# Minibinder variants against a Planctomycetia guanylate kinase

The target is guanylate kinase from Planctomycetia.

Target sequence: MRNDPSTAECVASGLPTGSELRAPHSTLRAPLIVVSGPSGVGKTTVVDRLLAETKASLPLRRAVTATTRGERPGEVDGTDYHFWSEDEFRRAIDDDRLLEHAVVFGRDFYGTPKSEVDPHRARGTGVILVIDVQGAARVREKLPNDHLSVFIEPPNFPELEARLRGRNDTSEERIKRRLATAQEELARANEFQHRIVNRELSEAVRELERVIRERFNT

Starting binder sequence: SVEGIAERLYADALQEAEEKGNQEALDLLEQASDYFFDYLNDMDDKSMDRFEQAMEEAEAVLAQ

The two are predicted to dock like this:
């Protein structure tokens, strides 16, 4: 037995004089999901596992970044990056064809083409950006009411430190810098709509899936 | 925009390399910039490792 309250409400009640019926809200687009978190927390692993596990049941993709840095041997244009010339990138900025962009160290541009996002969202595919807190802030500024933001964090700072110290080639100076960077990133966790603790990979993946599925239904 | 520790570290080393005219350091900083770009895009810790190695090598060259 199927019971759909939205169908019942569509049948309800007094006619407007203009005879216009409102369609179901078909203008809702699939979510844009911004995932961030400190170095070492495993955010790419969480997202890759999510994509693999939901392939048959939830339409998701990662956006491909456009960049002006040179293509390396083994990289594939359109898959690893969209490799643009500086002129192409500047024209995309001028034409408002980027969701967000930045310059790395005053050298190369990178950004998220709207073509990697908007047509997929319109088709019902959720789009994931795995980016740092500065990139997340740029998306928030551009689309303050039209994104889902998720911060993945360690259970506590000592556990993050232990994970970073367990790495093979890690000097004390590198650990110190990584911890300072992570502290800055963790201090910005409250800028995100959802915070997910990565204590166990499978649990973090399930929680991220739940948050994304909930956003598909709203 | 937000400045990170990596951006400050890079900018300080770049300024010193330019002031000293140290081409070896400048080449290492170019590599560091490319690796940090990869980190920003893939959030992969290996890209951060490569960035840090290039920065440490540049700093060592500048300290000579």
């Amino acid at each position: 037995m199927r019971n759909d309250p939205s169908t019942a409400e569509c049948v309800a009640s007094g006619l407007p004089t203009g005879s216009e019926l409102r369609a179901p809200h078909s203008t809702l687009r699939a979510p844009l999901i911004v995932v961030s978190g400190p170095s070492g927390v495993g955010k790419t692993t969480v997202v890759d596992r999510l994509l693999a596990e939901t392939k048959a049941s939830l339409p998701l993709r990662r956006a491909v970044t456009a960049t002006t840095r040179g293509e390396r041997p083994g990289e594939v244009d359109g898959t690893d990056y969209h490799f643009w010339s500086e002129d192409e990138f500047r024209r995309a900025i001028d034409d408002d064809r980027l969701l967000e962009h930045a310059v790395v160290f005053g050298r190369d541009f990178y950004g998220t083409p709207k073509s990697e996002v908007d047509p997929h969202r319109a088709r019902g595919t959720g789009v994931i950006l795995v980016i740092d807190v500065q990139g997340a802030a740029r998306v928030r500024e551009k689309l303050p009411n039209d994104h889902l933001s998720v911060f993945i964090e360690p259970p506590n700072f000592p556990e993050l430190e232990a994970r970073l110290r367990g790495r093979n080639d890690t000097s004390e100076e590198r650990i110190k810098r990584r911890l300072a960077t992570a502290q800055e990133e963790l201090a910005r966790a409250n800028e995100f709509q959802h915070r997910i603790v990565n204590r166990e990979l499978s649990e973090a993946v399930r929680e991220l899936e739940r948050v994304i599925r909930e956003r598909f239904n709203t | 925009s937000v400045e990170g520790i990596a951006e400050r570290l890079y900018a300080d080393a770049l300024q010193e390399a330019e002031e000293k005219g140290n081409q070896e350091a400048l080449d290492l900083l170019e590599q560091a910039s490319d690796y940090f770009f990869d980190y920003l895009n893939d959030m992969d810790d290996k890209s951060m490792d490569r960035f840090e190695q290039a920065m440490e090598e540049a700093e060592a060259v500048l300290a000579q």

All structures and outcomes here are computed predictions rather than experimental measurements.

## Step 1. What does M43->K do in the loop after the binder's second helix?

Result: The variant is predicted to bind worse, so the starting design stays. Binder M43 rests against target K43, V130, I131 and D132. A positive charge may be unwelcome beside that lysine and those hydrophobic residues, but the variant cannot be placed reliably enough to tell.

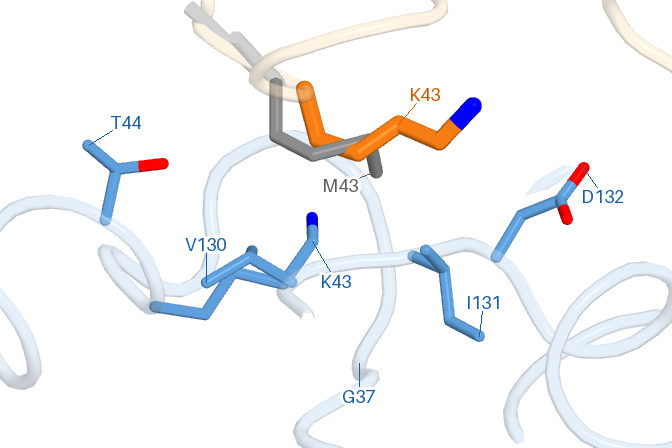
M43->K, with the old side chain in gray, the new one in orange and target residues, including K43, V130, I131 and D132, in blue. Here and below, any dashes link polar atoms that lie close in one sampled model; only those that persist from model to model count as bonds in the text.

## Step 2. How does M48->H fare in the binder's third helix?

Result: The change is predicted to be neutral and is not kept. Histidine lies against target R178 as methionine does, and adds a hydrogen bond to it. Losses elsewhere, including the hydrogen bond from binder D45 to target S39, may cancel that gain.

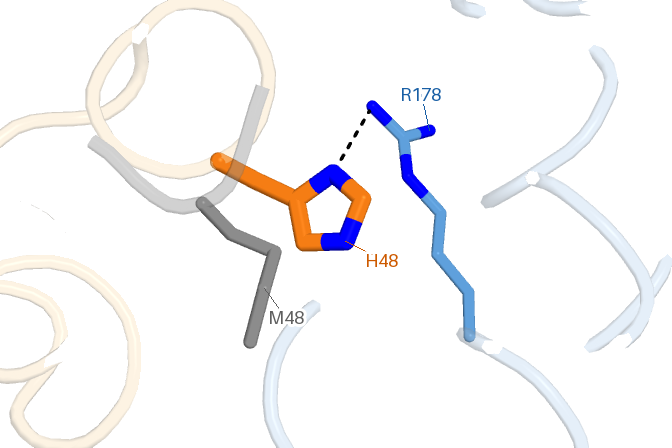
M48->H beside target R178.

## Step 3. What happens with F36->I in the binder's second helix?

Result: Predicted binding is about the same, and F36 stays. Both side chains touch target F105, which suggests that this hydrophobic contact does not require an aromatic ring on the binder.

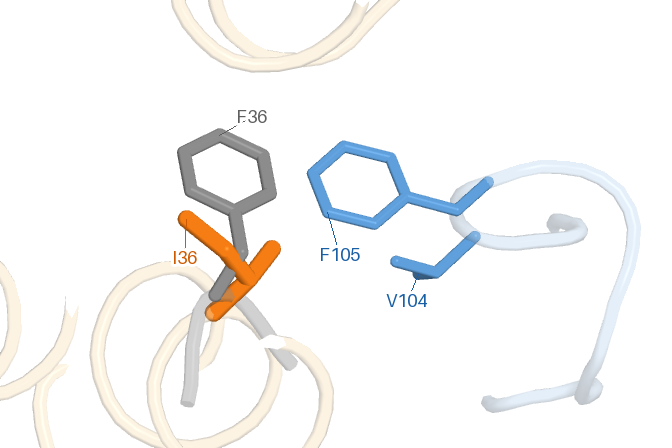
F36->I with target V104 and F105.

## Step 4. What about Y39->Q, a turn further along?

Result: This variant is predicted to bind about as well and is set aside. Tyrosine leans on target S39, whereas glutamine hydrogen-bonds to it. The small polar serine seems to accept either partner.

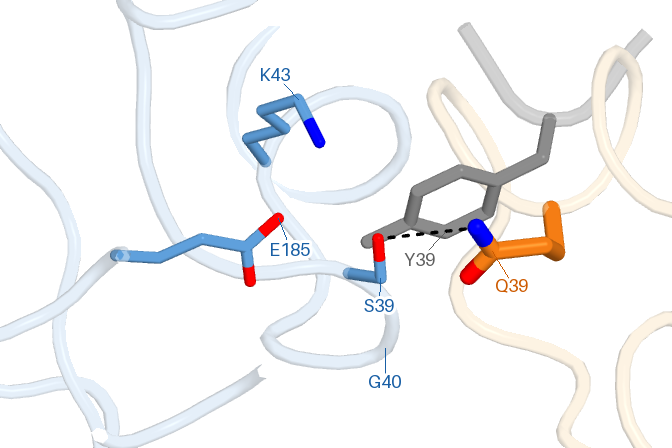
Y39->Q with target S39, G40, K43 and E185.

## Step 5. How does F36->W affect the binder?

Result: The change is predicted to be neutral, so F36 remains. The larger ring reaches target V104 as well as F105, while binder M43 loses contact with target K43, V130 and I131. Together with step 3, this suggests that position 36 tolerates hydrophobic side chains of quite different sizes.

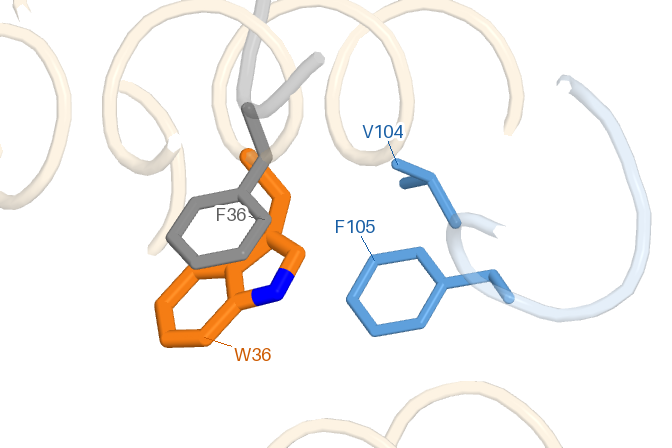
F36->W with target V104 and F105.

## Step 6. What does D42->G do just past the binder's second helix?

Result: The variant is a far better predicted binder and becomes the best design so far. The backbone of binder D42 hydrogen-bonds to target T44. Glycine keeps that bond and adds others to target R62 and the backbone of V130. With no side chain and more conformational freedom, it probably lets the loop settle close enough for its backbone to pair with the target.

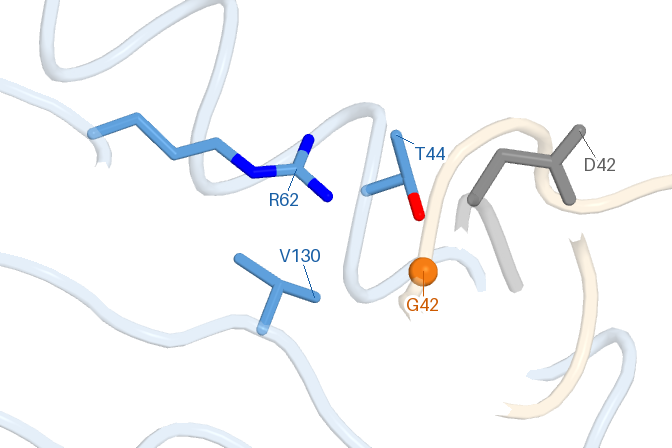
D42->G with target T44, R62 and V130.

## Step 7. How does N41->M fare at the end of that helix?

Result: It is predicted to bind far worse, and N41 stays. Asparagine hydrogen-bonds to target T65 and sits against Y81 and Y110. Methionine still touches target T65 and Y110 and reaches I131, but gives up the T65 hydrogen bond and the Y81 contact. Binder F37 also loses its backbone hydrogen bond to target Y81. A compact polar group appears to suit these hydroxyl-bearing neighbors better than a long hydrophobic one.

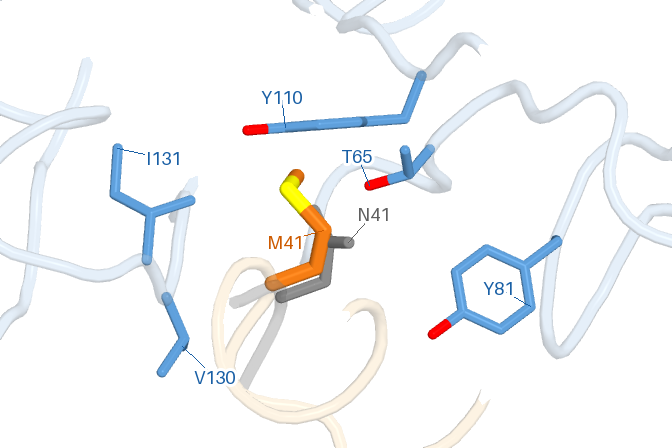
N41->M with target T65, Y81, Y110, V130 and I131.

## Step 8. What comes of E3->Y near the binder's N-terminus?

Result: The change is predicted to be beneficial and is carried forward with G42. Glutamate touches only target Q134, while tyrosine spans D132, Q134, T181 and E185 and hydrogen-bonds to E185. Binder V2 also gains contact with target V133 and Q134. The ring probably helps by covering more surface and removing a negative charge from an acidic patch.

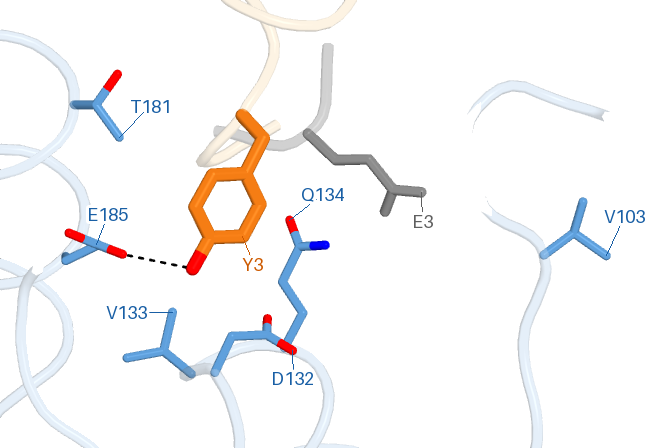
E3->Y with target residues including D132, Q134, T181 and E185.

## Step 9. What does L40->Q do in the binder's second helix?

Result: This is a poorer predicted binder than the best design so far, so L40 stays. Leucine contacts target V104, Y110 and D132. Glutamine adds side-chain hydrogen bonds to Y110 and D132 but no longer reaches V104, and binder Y3 loses its hold on target E185. The new bonds may not repay the cost of burying a polar amide in a partly hydrophobic site.

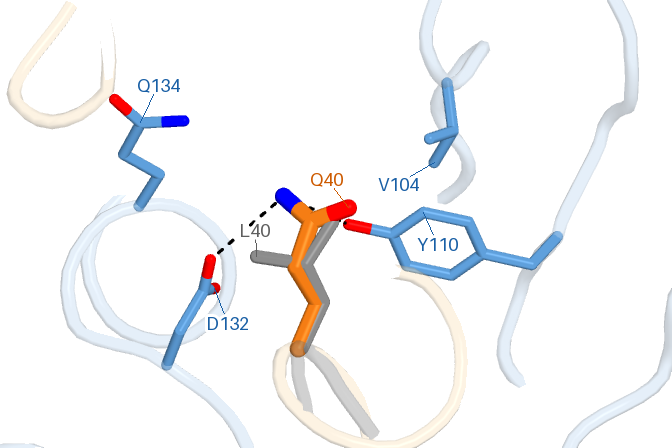
L40->Q with target V104, Y110, D132 and Q134.

## Step 10. How does V2->W affect the binder's N-terminal segment?

Result: The change is predicted to be deleterious and is dropped. Valine nestles among target V133, Q134, E184 and R188. Tryptophan instead lies on target T181, with a backbone hydrogen bond to E184, and binder Y3 comes away from target D132, Q134 and T181. The bulky ring seems to displace the segment.

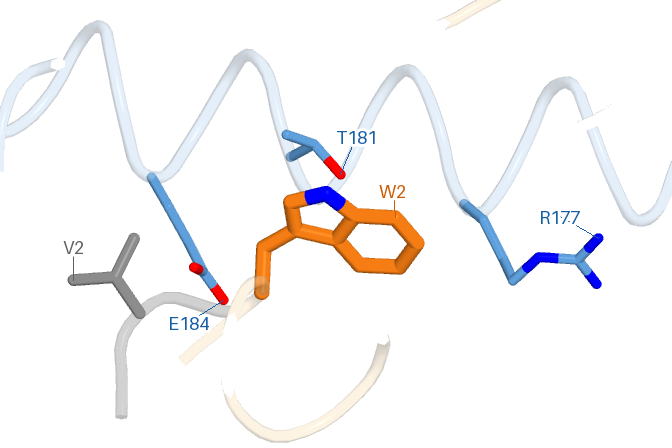
V2->W with target R177, T181 and E184, the old binder overlaid on the new pose.

## Step 11. What about L9->W in the binder's first helix?

Result: Predicted binding hardly changes, and L9 is retained. Either side chain rests on target R177, so the extra bulk finds no new partner. Binder E52 shifts its salt bridge from target R177 to R178, apparently an even trade.

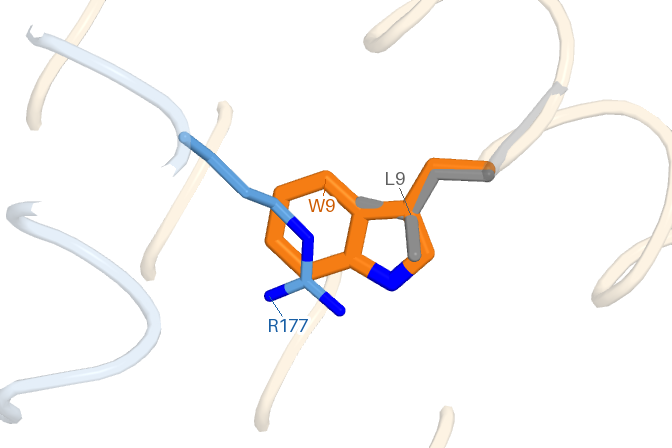
L9->W beside target R177.

## Step 12. What happens with V2->L at the binder's N-terminus?

Result: The variant is predicted to bind worse, leaving V2 in place. Leucine keeps contact with target Q134 and E184 and reaches E185, but loses V133 and R188. Binder Y3 loses its hydrogen bond to target E185, though it gains one to D132. As with tryptophan, a side chain larger than valine seems to fit less well and disturb its neighbor.

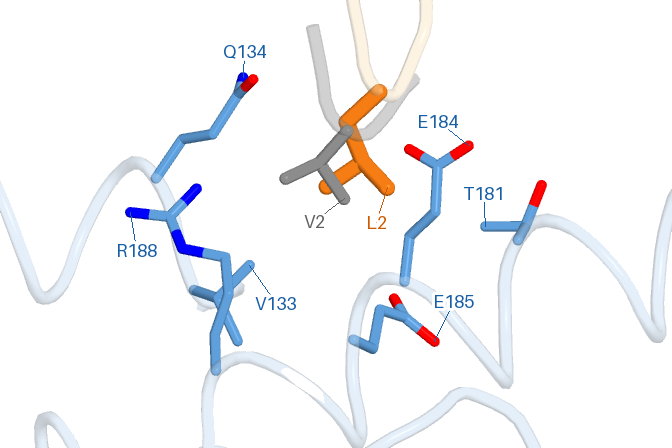
V2->L with target residues including V133, Q134, E184, E185 and R188.

## Step 13. How does E52->N fare in the binder's third helix?

Result: It gives a poorer predicted binder and is not kept. Glutamate lies along target R174 and R178 and forms a salt bridge with R177. The shorter, uncharged asparagine touches only R174, and binder V2 also shifts away from target V133 and Q134. This arginine-rich helix probably favors glutamate for both its reach and its charge.

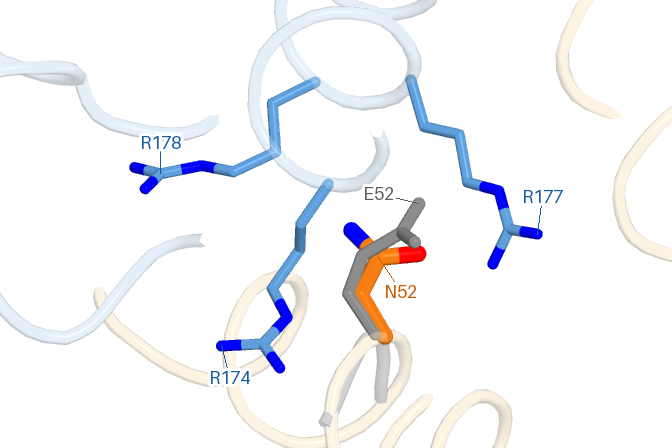
E52->N with target R174, R177 and R178.

## Step 14. What does Y3->N do near the binder's N-terminus?

Result: The change is predicted to be deleterious, so Y3 stays. Asparagine touches and hydrogen-bonds to target Q134 but lacks the tyrosine's contacts with D132, T181 and E185. Since it is uncharged, this suggests that tyrosine's advantage in step 8 involves more than the removal of a negative charge.

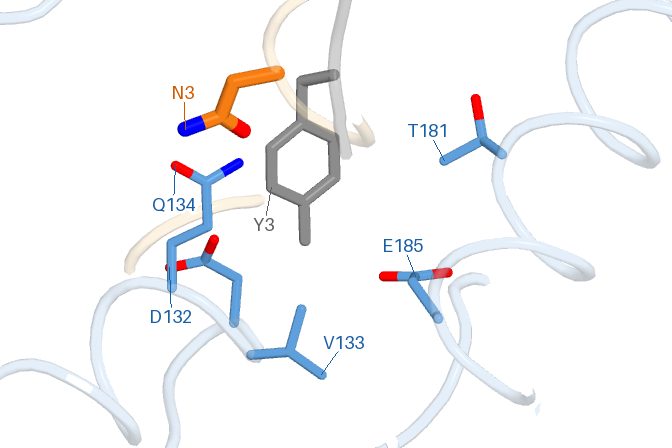
Y3->N with target D132, V133, Q134, T181 and E185.

## Step 15. What comes of E30->V in the binder's second helix?

Result: The variant is predicted to bind about as well, and E30 remains. In the best design so far, glutamate only grazes target R107, and valine does the same. The position seems to contribute little in this pose. Binder D34 loses its salt bridge to target R72 without evident cost.

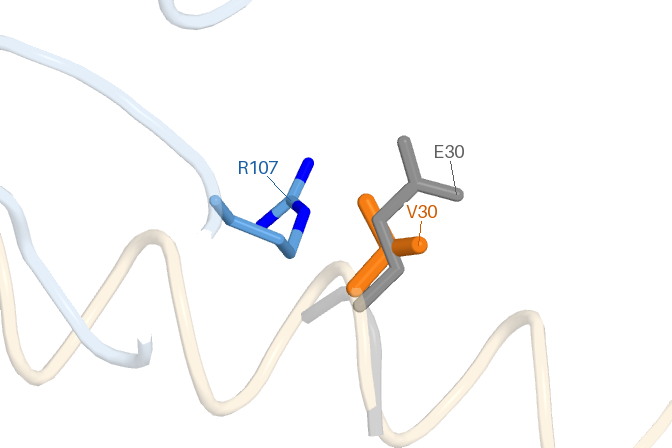
E30->V beside target R107.

## Step 16. How does A6->L affect the binder's first helix?

Result: The change is predicted to be neutral and is left out. Alanine makes only faint contact with target F105, whereas leucine reaches target R177. Resting on a flexible, charged side chain may offer too little hydrophobic burial to matter.

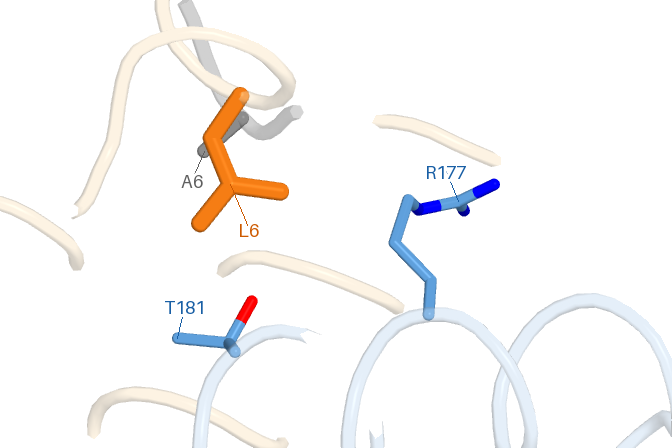
A6->L with target R177 and T181.

## Step 17. What does F37->G do in the binder's second helix?

Result: The variant is predicted to bind better, and the change is kept. Phenylalanine presses against target T67, R69, Y81, V104, F109 and Y110, while glycine only brushes Y81, V104 and Y110. Elsewhere, binder Y3 gains a hydrogen bond to target D132, and binder E30 and Y35 settle against target R107 and R72, respectively, though other contacts are lost. The contacts do not readily explain the gain; removing the ring may relieve crowding.

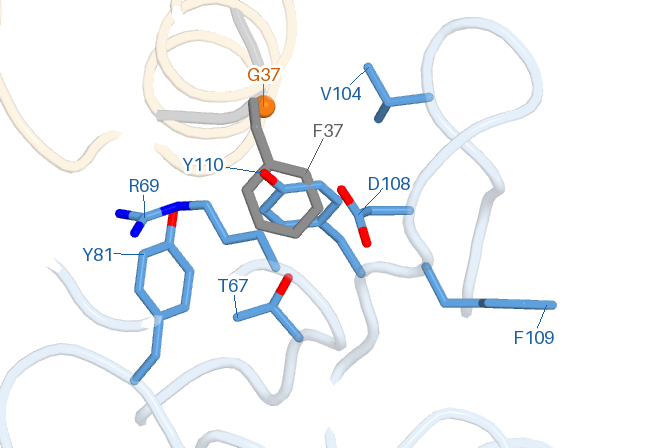
F37->G with target residues including T67, R69, Y81, V104, F109 and Y110.

## Which design ranks highest?

The best design overall carries E3->Y, F37->G and D42->G, and it is a far better predicted binder than the start.

Final binder sequence: SVYGIAERLYADALQEAEEKGNQEALDLLEQASDYFGDYLNGMDDKSMDRFEQAMEEAEAVLAQ

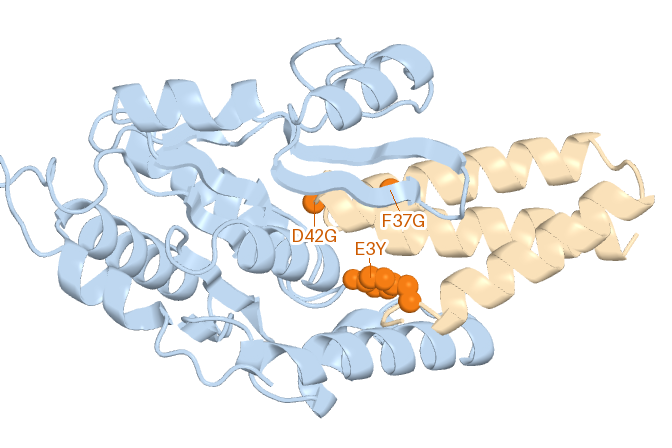
The whole final complex, with the target in pale blue, the binder in pale orange and the side chains that differ from the start as orange spheres.

## What does this target want from a binder?

The predictions favor a close fit at binder positions 40 to 42, where the largest effects appear: hydrophobic leucine at 40 against target V104, compact polar asparagine at 41 beside target T65, and glycine at 42, whose backbone bonds to target T44, R62 and V130. Nearby, they prefer glycine to phenylalanine at binder position 37, although it touches less of the target.

At the binder's N-terminus, they favor a small branched valine at 2 and a tyrosine at 3 that spans target D132, Q134, T181 and E185. Facing target R174, R177 and R178, they favor glutamate at binder position 52. Binder D49 and E56 also form salt bridges with that arginine cluster, as binder D38 does with target R69 and R72, though no step tests these residues.

The predictions disfavor larger side chains at binder position 2, asparagine at 3 or 52, glutamine at 40, methionine at 41 and, in the starting design, lysine at 43. The changes tried at binder positions 6, 9, 30, 36, 39 and 48 leave predicted binding about the same.